Designing a minibinder for the bacterial ribonuclease P protein component

Target sequence: MKNLSRFTKKEIKQFFSSARATYKSPELTILVRQKTDSHARILIVASRKVGNAPQRNKLKRQLRAIFYEEKLFQGNLDCAVLLRKKAQELLFKQLKEILVHHVT

Starting binder sequence: MKKLSRREEAKRLARRMARLIEDYQGDQIIADAFFDVFLEFLEFMGVDVGDDEDEDEEDEFIDEELYDEAIDLLLEFLDKQEKAKKKKKQ

All structures and changes in binding described here are computed predictions, not measurements.

1. The change Q81→M alters a binder residue in helix 3 that only grazes the target's S17. After Q81→M, the binder is predicted to bind as before. Methionine makes the same marginal contact. The parent sequence, meaning the best design so far, stays in place until a variant improves on it.

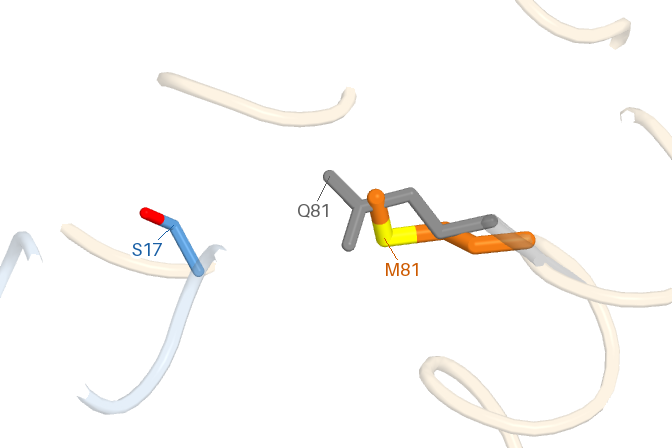
Q81→M near the target's S17, with the old side chain gray, the new one orange and target residues blue. Dashes in these pictures mark polar contacts in a single prediction; the text follows the consensus of the predictions, so the two can differ.

2. Y67→R replaces a helix 3 tyrosine that rests against the target's S47 and hydrogen-bonds to the backbone of L83. For predicted binding, the change is highly detrimental. No reliable bound arrangement emerges. Arginine removes a ring and brings positive charge toward a basic surface, either of which could be responsible.

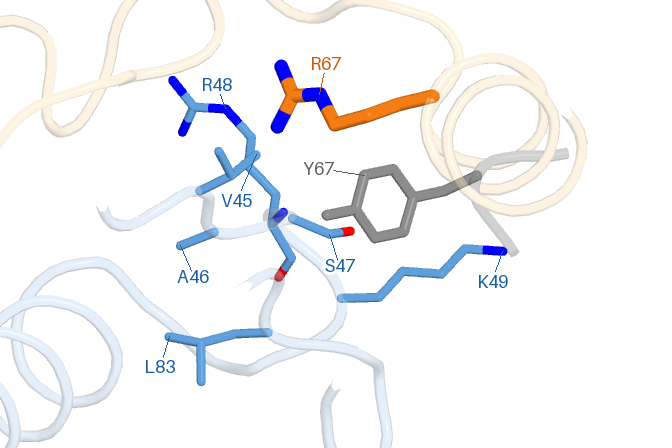
Y67→R among the target's S47, R48, K49 and L83.

3. Y67→F changes the same tyrosine, while R6→K alters a helix 1 residue with no lasting target contact. In this variant, predicted recognition of the target is intact. The binder's K6 stays unengaged, and F67 keeps the contact with the target's S47 but loses the hydrogen bond. The ring thus seems to matter more than its hydroxyl.

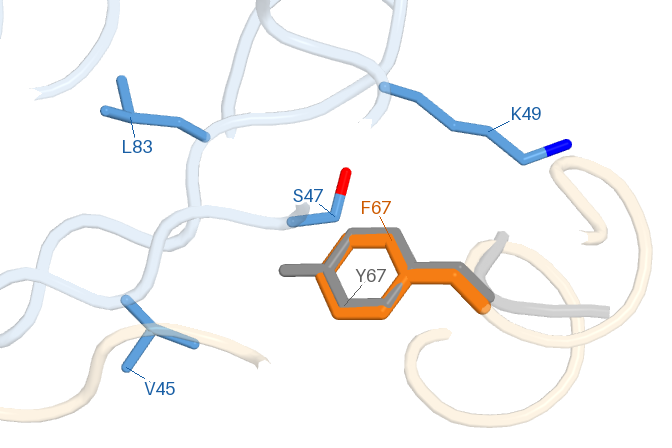
Y67→F beside the target's S47, K49 and L83.

4. F35→N replaces a helix 2 ring that lies against the target's K13, F16 and S17. After F35→N, the binder is predicted to bind more loosely. Of these partners, asparagine retains only S17. A small polar group probably cannot cover the target's aromatic ring and the hydrocarbon stem of its lysine.

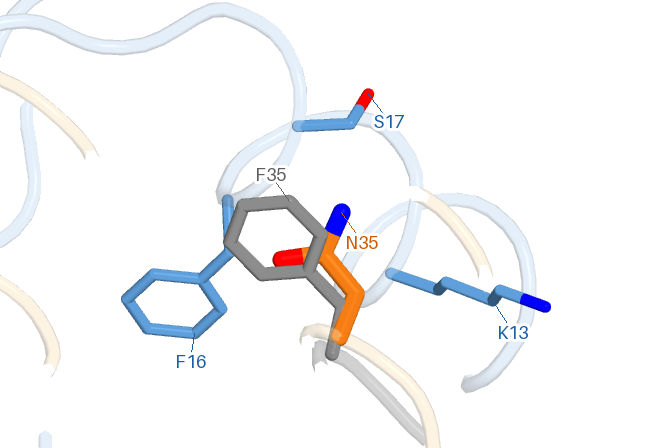
F35→N facing the target's K13, F16 and S17.

5. L39→A shortens a helix 2 side chain that touches the target's K13 and F16. As far as predicted binding goes, L39→A is detrimental. Alanine makes no steady contact. The binder's L42 now meets the target's F16, but apparently cannot make up for the lost nonpolar bulk.

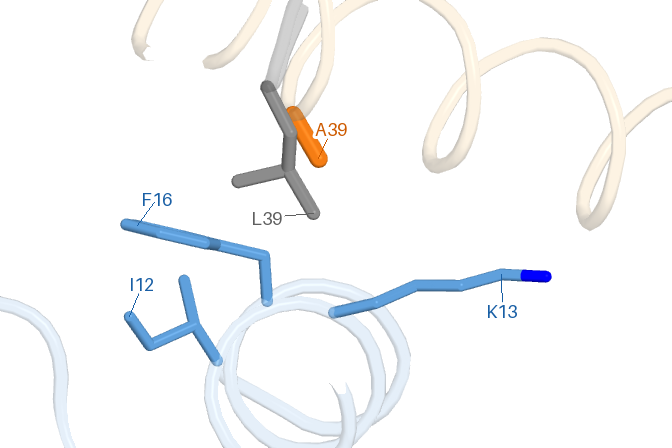
L39→A near the target's I12, K13 and F16.

6. D32→F alters a helix 2 residue that brushes the target's K13, and D51→N a loop residue lying against the target's R6. Recognition is predicted to be poorer. F32 settles against K13 and N51 forms a backbone hydrogen bond to the target's R64, while the binder's D54 and I71 lose some packing. Removing two acids opposite a basic target may be costly, though neither change is tested alone.

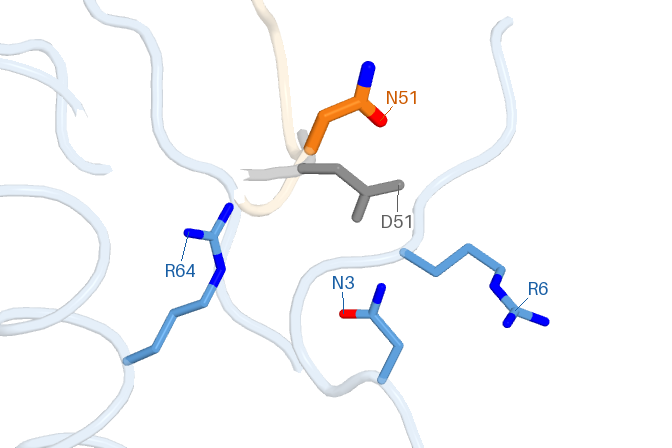
D51→N with the target's N3, R6 and R64.

7. Y67→R returns with I71→V, which trims a helix 3 residue touching the target's L82 and R84. After both changes, the binder is expected to bind far more loosely. The complex again cannot be modelled with confidence. Y67→R does this by itself, so the effect of valine remains unknown.

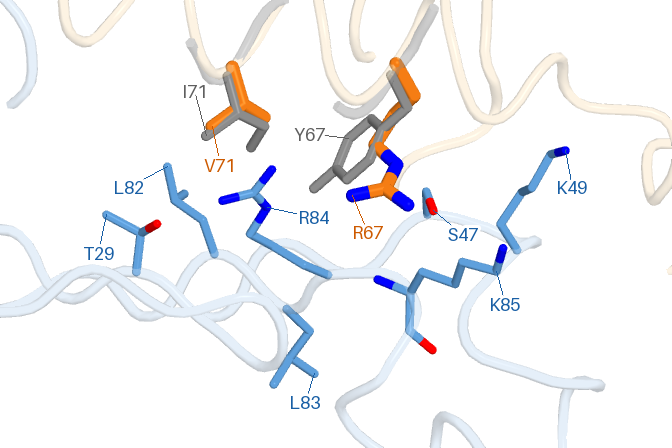
Y67→R and I71→V near the target's S47, L82, L83 and R84.

8. D32→S changes the aspartate that brushes the target's K13. D54→G removes a loop side chain that touches the target's A53 and R56 and forms salt bridges with R56 and K60. For predicted binding, the pair is beneficial and becomes part of the parent sequence. S32 hydrogen-bonds to K13, and the G54 backbone to the target's N57. The binder's L39 also reaches the target's I12, and Q81 bonds to the backbone of S17. Glycine may let the loop settle more closely, but the credit cannot be divided.

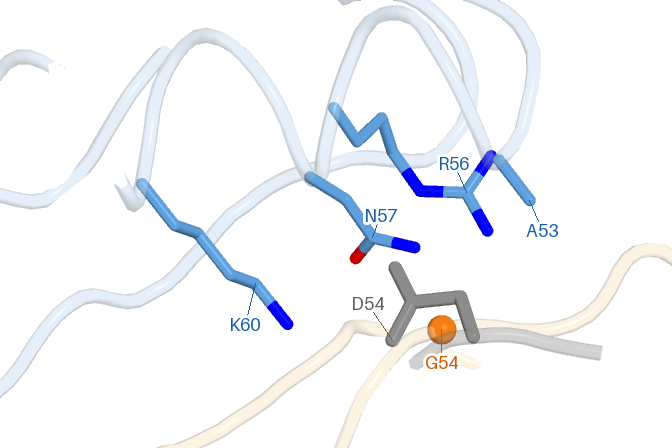
D54→G beside the target's A53, R56, N57 and K60.

9. D48→E lengthens a loop acid that forms salt bridges with the target's R48, R56 and K60, and has backbone bonding and packing with A46. In the D48→E variant, predicted recognition is better, and the change joins the parent sequence. Glutamate keeps the bridges and backbone bond but gives up the packing against A46, and the binder's V49 gains contact with the target's L43. The longer acid probably fits the basic cluster with less strain.

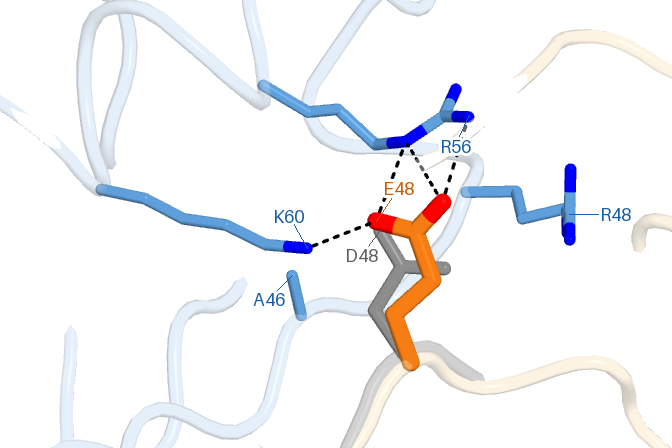
D48→E among the target's A46, R48, R56 and K60.

10. D36→S replaces a helix 2 acid that lies against the target's K13 and forms a salt bridge with it. After D36→S, the binder is predicted to bind much more loosely. Serine still hydrogen-bonds to K13, but the binder's F35 loses its contact with that lysine. The charge pair may hold K13 in place in a way a neutral hydroxyl cannot.

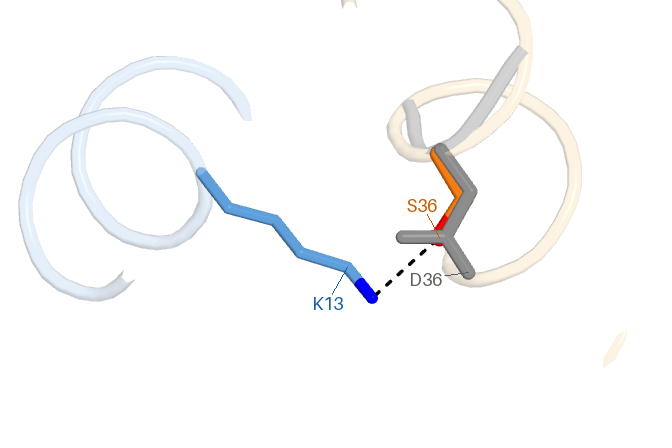
D36→S opposite the target's K13.

11. F38→I alters a helix 2 ring that meets the target's F16. D56→N neutralizes a loop acid that touches the target's N52 and A53, bonds to the A53 backbone and pairs with R56. Together they are expected to be detrimental to binding. I38 has no stable contact, and N56 only skims A53. Either the lost aromatic contact or the lost salt bridge could explain the decline.

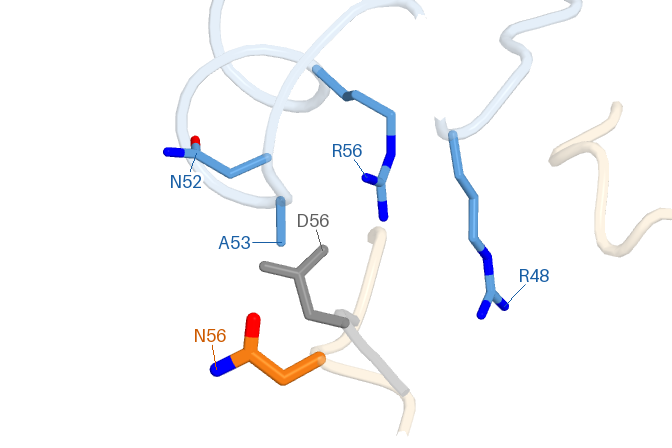
D56→N near the target's N52, A53 and R56.

12. E48→D shortens the acid facing the target's R48, R56 and K60, and G54→P replaces the glycine whose backbone bonds to the target's N57. Modelled recognition is poorer. D48 keeps the salt bridges, but P54 makes no lasting contact, and the binder's E53 lets go of the target's N57 and R61. Undoing D48→E presumably contributes, and proline, being rigid and lacking a backbone NH, may add to the cost.

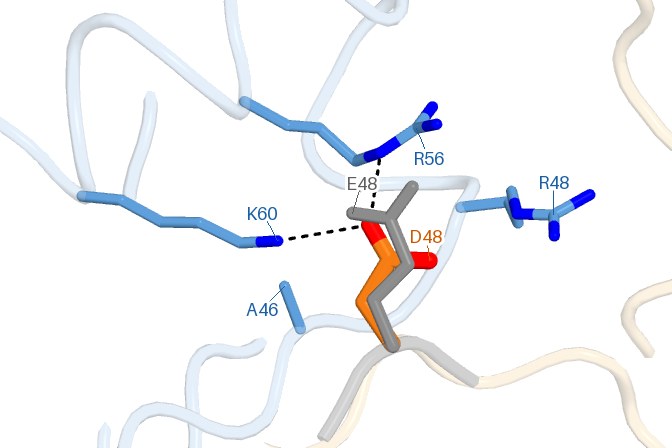
E48→D among the target's A46, R48, R56 and K60.

13. F35→H and L74→K alter residues in helices 2 and 3 that both touch the target's F16, with F35 also covering K13 and S17. After these changes, the binder is expected to bind far more loosely. Both new side chains hydrogen-bond to the F16 backbone, but position 74 loses its nonpolar contact, and the binder's H35 and S32 do not engage K13. Polar bonds seem a poor exchange for hydrophobic cover here.

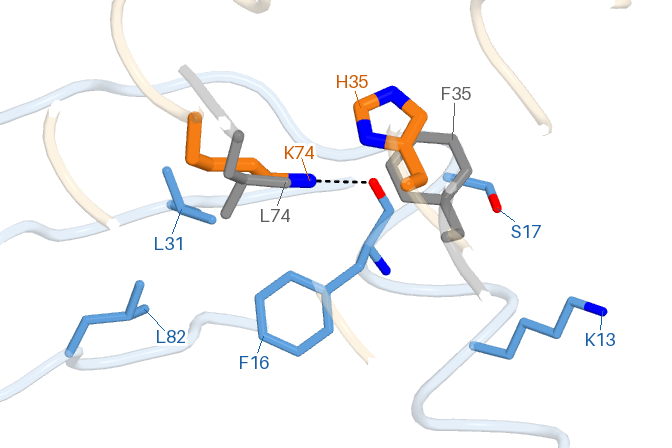
F35→H and L74→K around the target's K13, F16 and S17.

14. D52→S changes a loop acid that pairs with the target's R6 and bonds through its backbone to K60. E64→Y changes a helix 3 acid that touches the target's K49 and hydrogen-bonds to S47 and the K85 backbone. For predicted binding, the combination is neutral. S52 keeps only the backbone bond, and Y64 only the K49 contact. The contacts do not explain why these losses are tolerated.

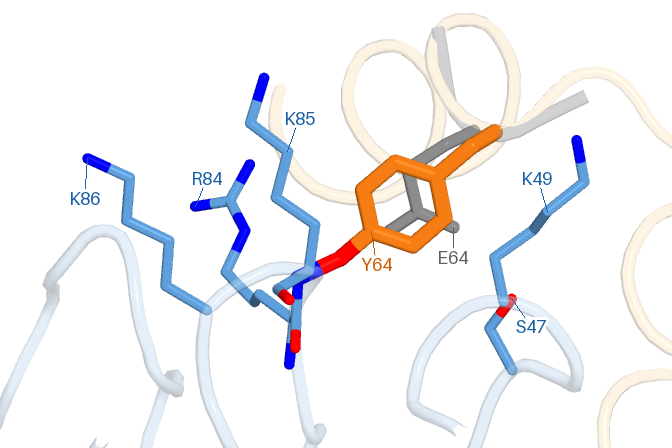
E64→Y near the target's S47, K49 and K85.

15. E57→R reverses the charge of a loop residue that lies against the target's R48 in a salt bridge. In the E57→R variant, predicted recognition is intact. The new arginine still touches R48 despite the like charge. Exposure to water may soften both attraction and repulsion here.

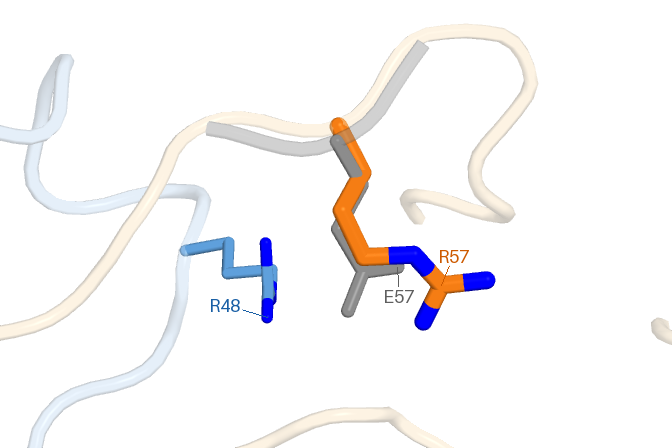
E57→R beside the target's R48.

16. F38→P replaces the helix 2 ring touching the target's F16, and E82→Q alters a helix 3 residue with no steady target contact. After both changes, the binder is predicted to bind much more loosely. No dependable model of the complex results. Proline is the likelier cause, since it removes the ring and tends to break helices, but it is not tested alone.

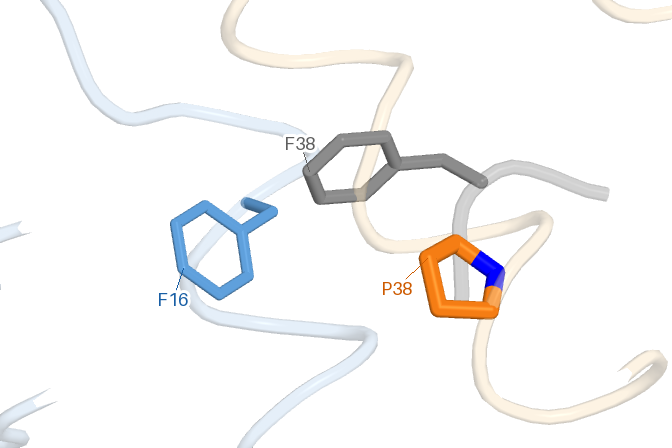
F38→P near the target's F16.

17. F35→W enlarges the ring against the target's K13, F16 and S17, while E55→S alters a loop residue whose backbone bonds to the target's R48 and R56. For predicted binding, the pair is detrimental. Both positions keep their contacts, and binder helix 3 gains some with the target's K49, but the binder's D52 and E53 lose salt bridges. Tryptophan's bulk or the loop's reduced charge could be responsible.

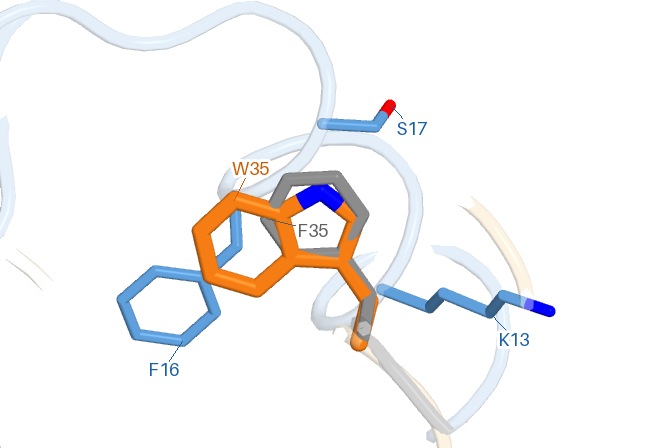
F35→W facing the target's K13, F16 and S17.

The best design overall carries D32→S, D54→G and D48→E. Its interface is modelled with confidence, and it is predicted to bind far better than the starting binder.

Final binder sequence: MKKLSRREEAKRLARRMARLIEDYQGDQIIASAFFDVFLEFLEFMGVEVGDDEGEDEEDEFIDEELYDEAIDLLLEFLDKQEKAKKKKKQ

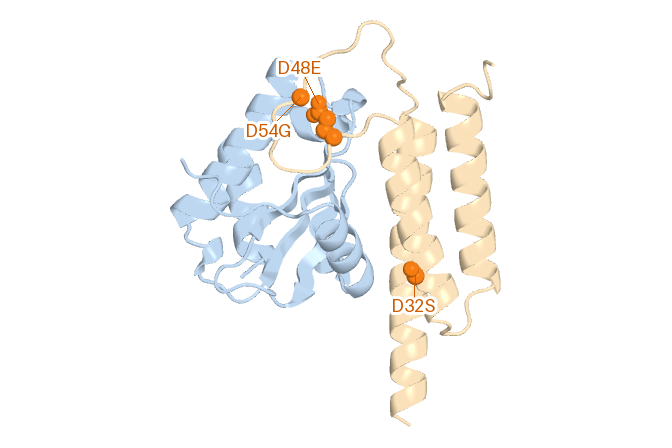
The whole final complex, with the target pale blue, the binder pale orange and side chains that differ from the start as orange spheres.

The predictions favor a binder that combines hydrophobic cover with well-placed acids. Around the target's K13 and F16, they favor phenylalanine at binder position 35, leucine at 39 and a negative charge at 36. F38 and L74 also appear worth keeping, although they are only changed alongside other residues. Position 67 suits an aromatic ring against the target's S47, with the hydroxyl apparently optional.

In the binder's loop, glutamate is preferred to aspartate at 48, facing the target's R48, R56 and K60. Glycine at 54 and serine at 32 are favored as a pair. Not every salt bridge is essential, since binder positions 52 and 57 tolerate losing theirs, and 64 and 81 also accept substitution. The predictions argue against small or polar residues in the hydrophobic patch, serine at 36, arginine at 67 and, less certainly, proline at 38 or 54.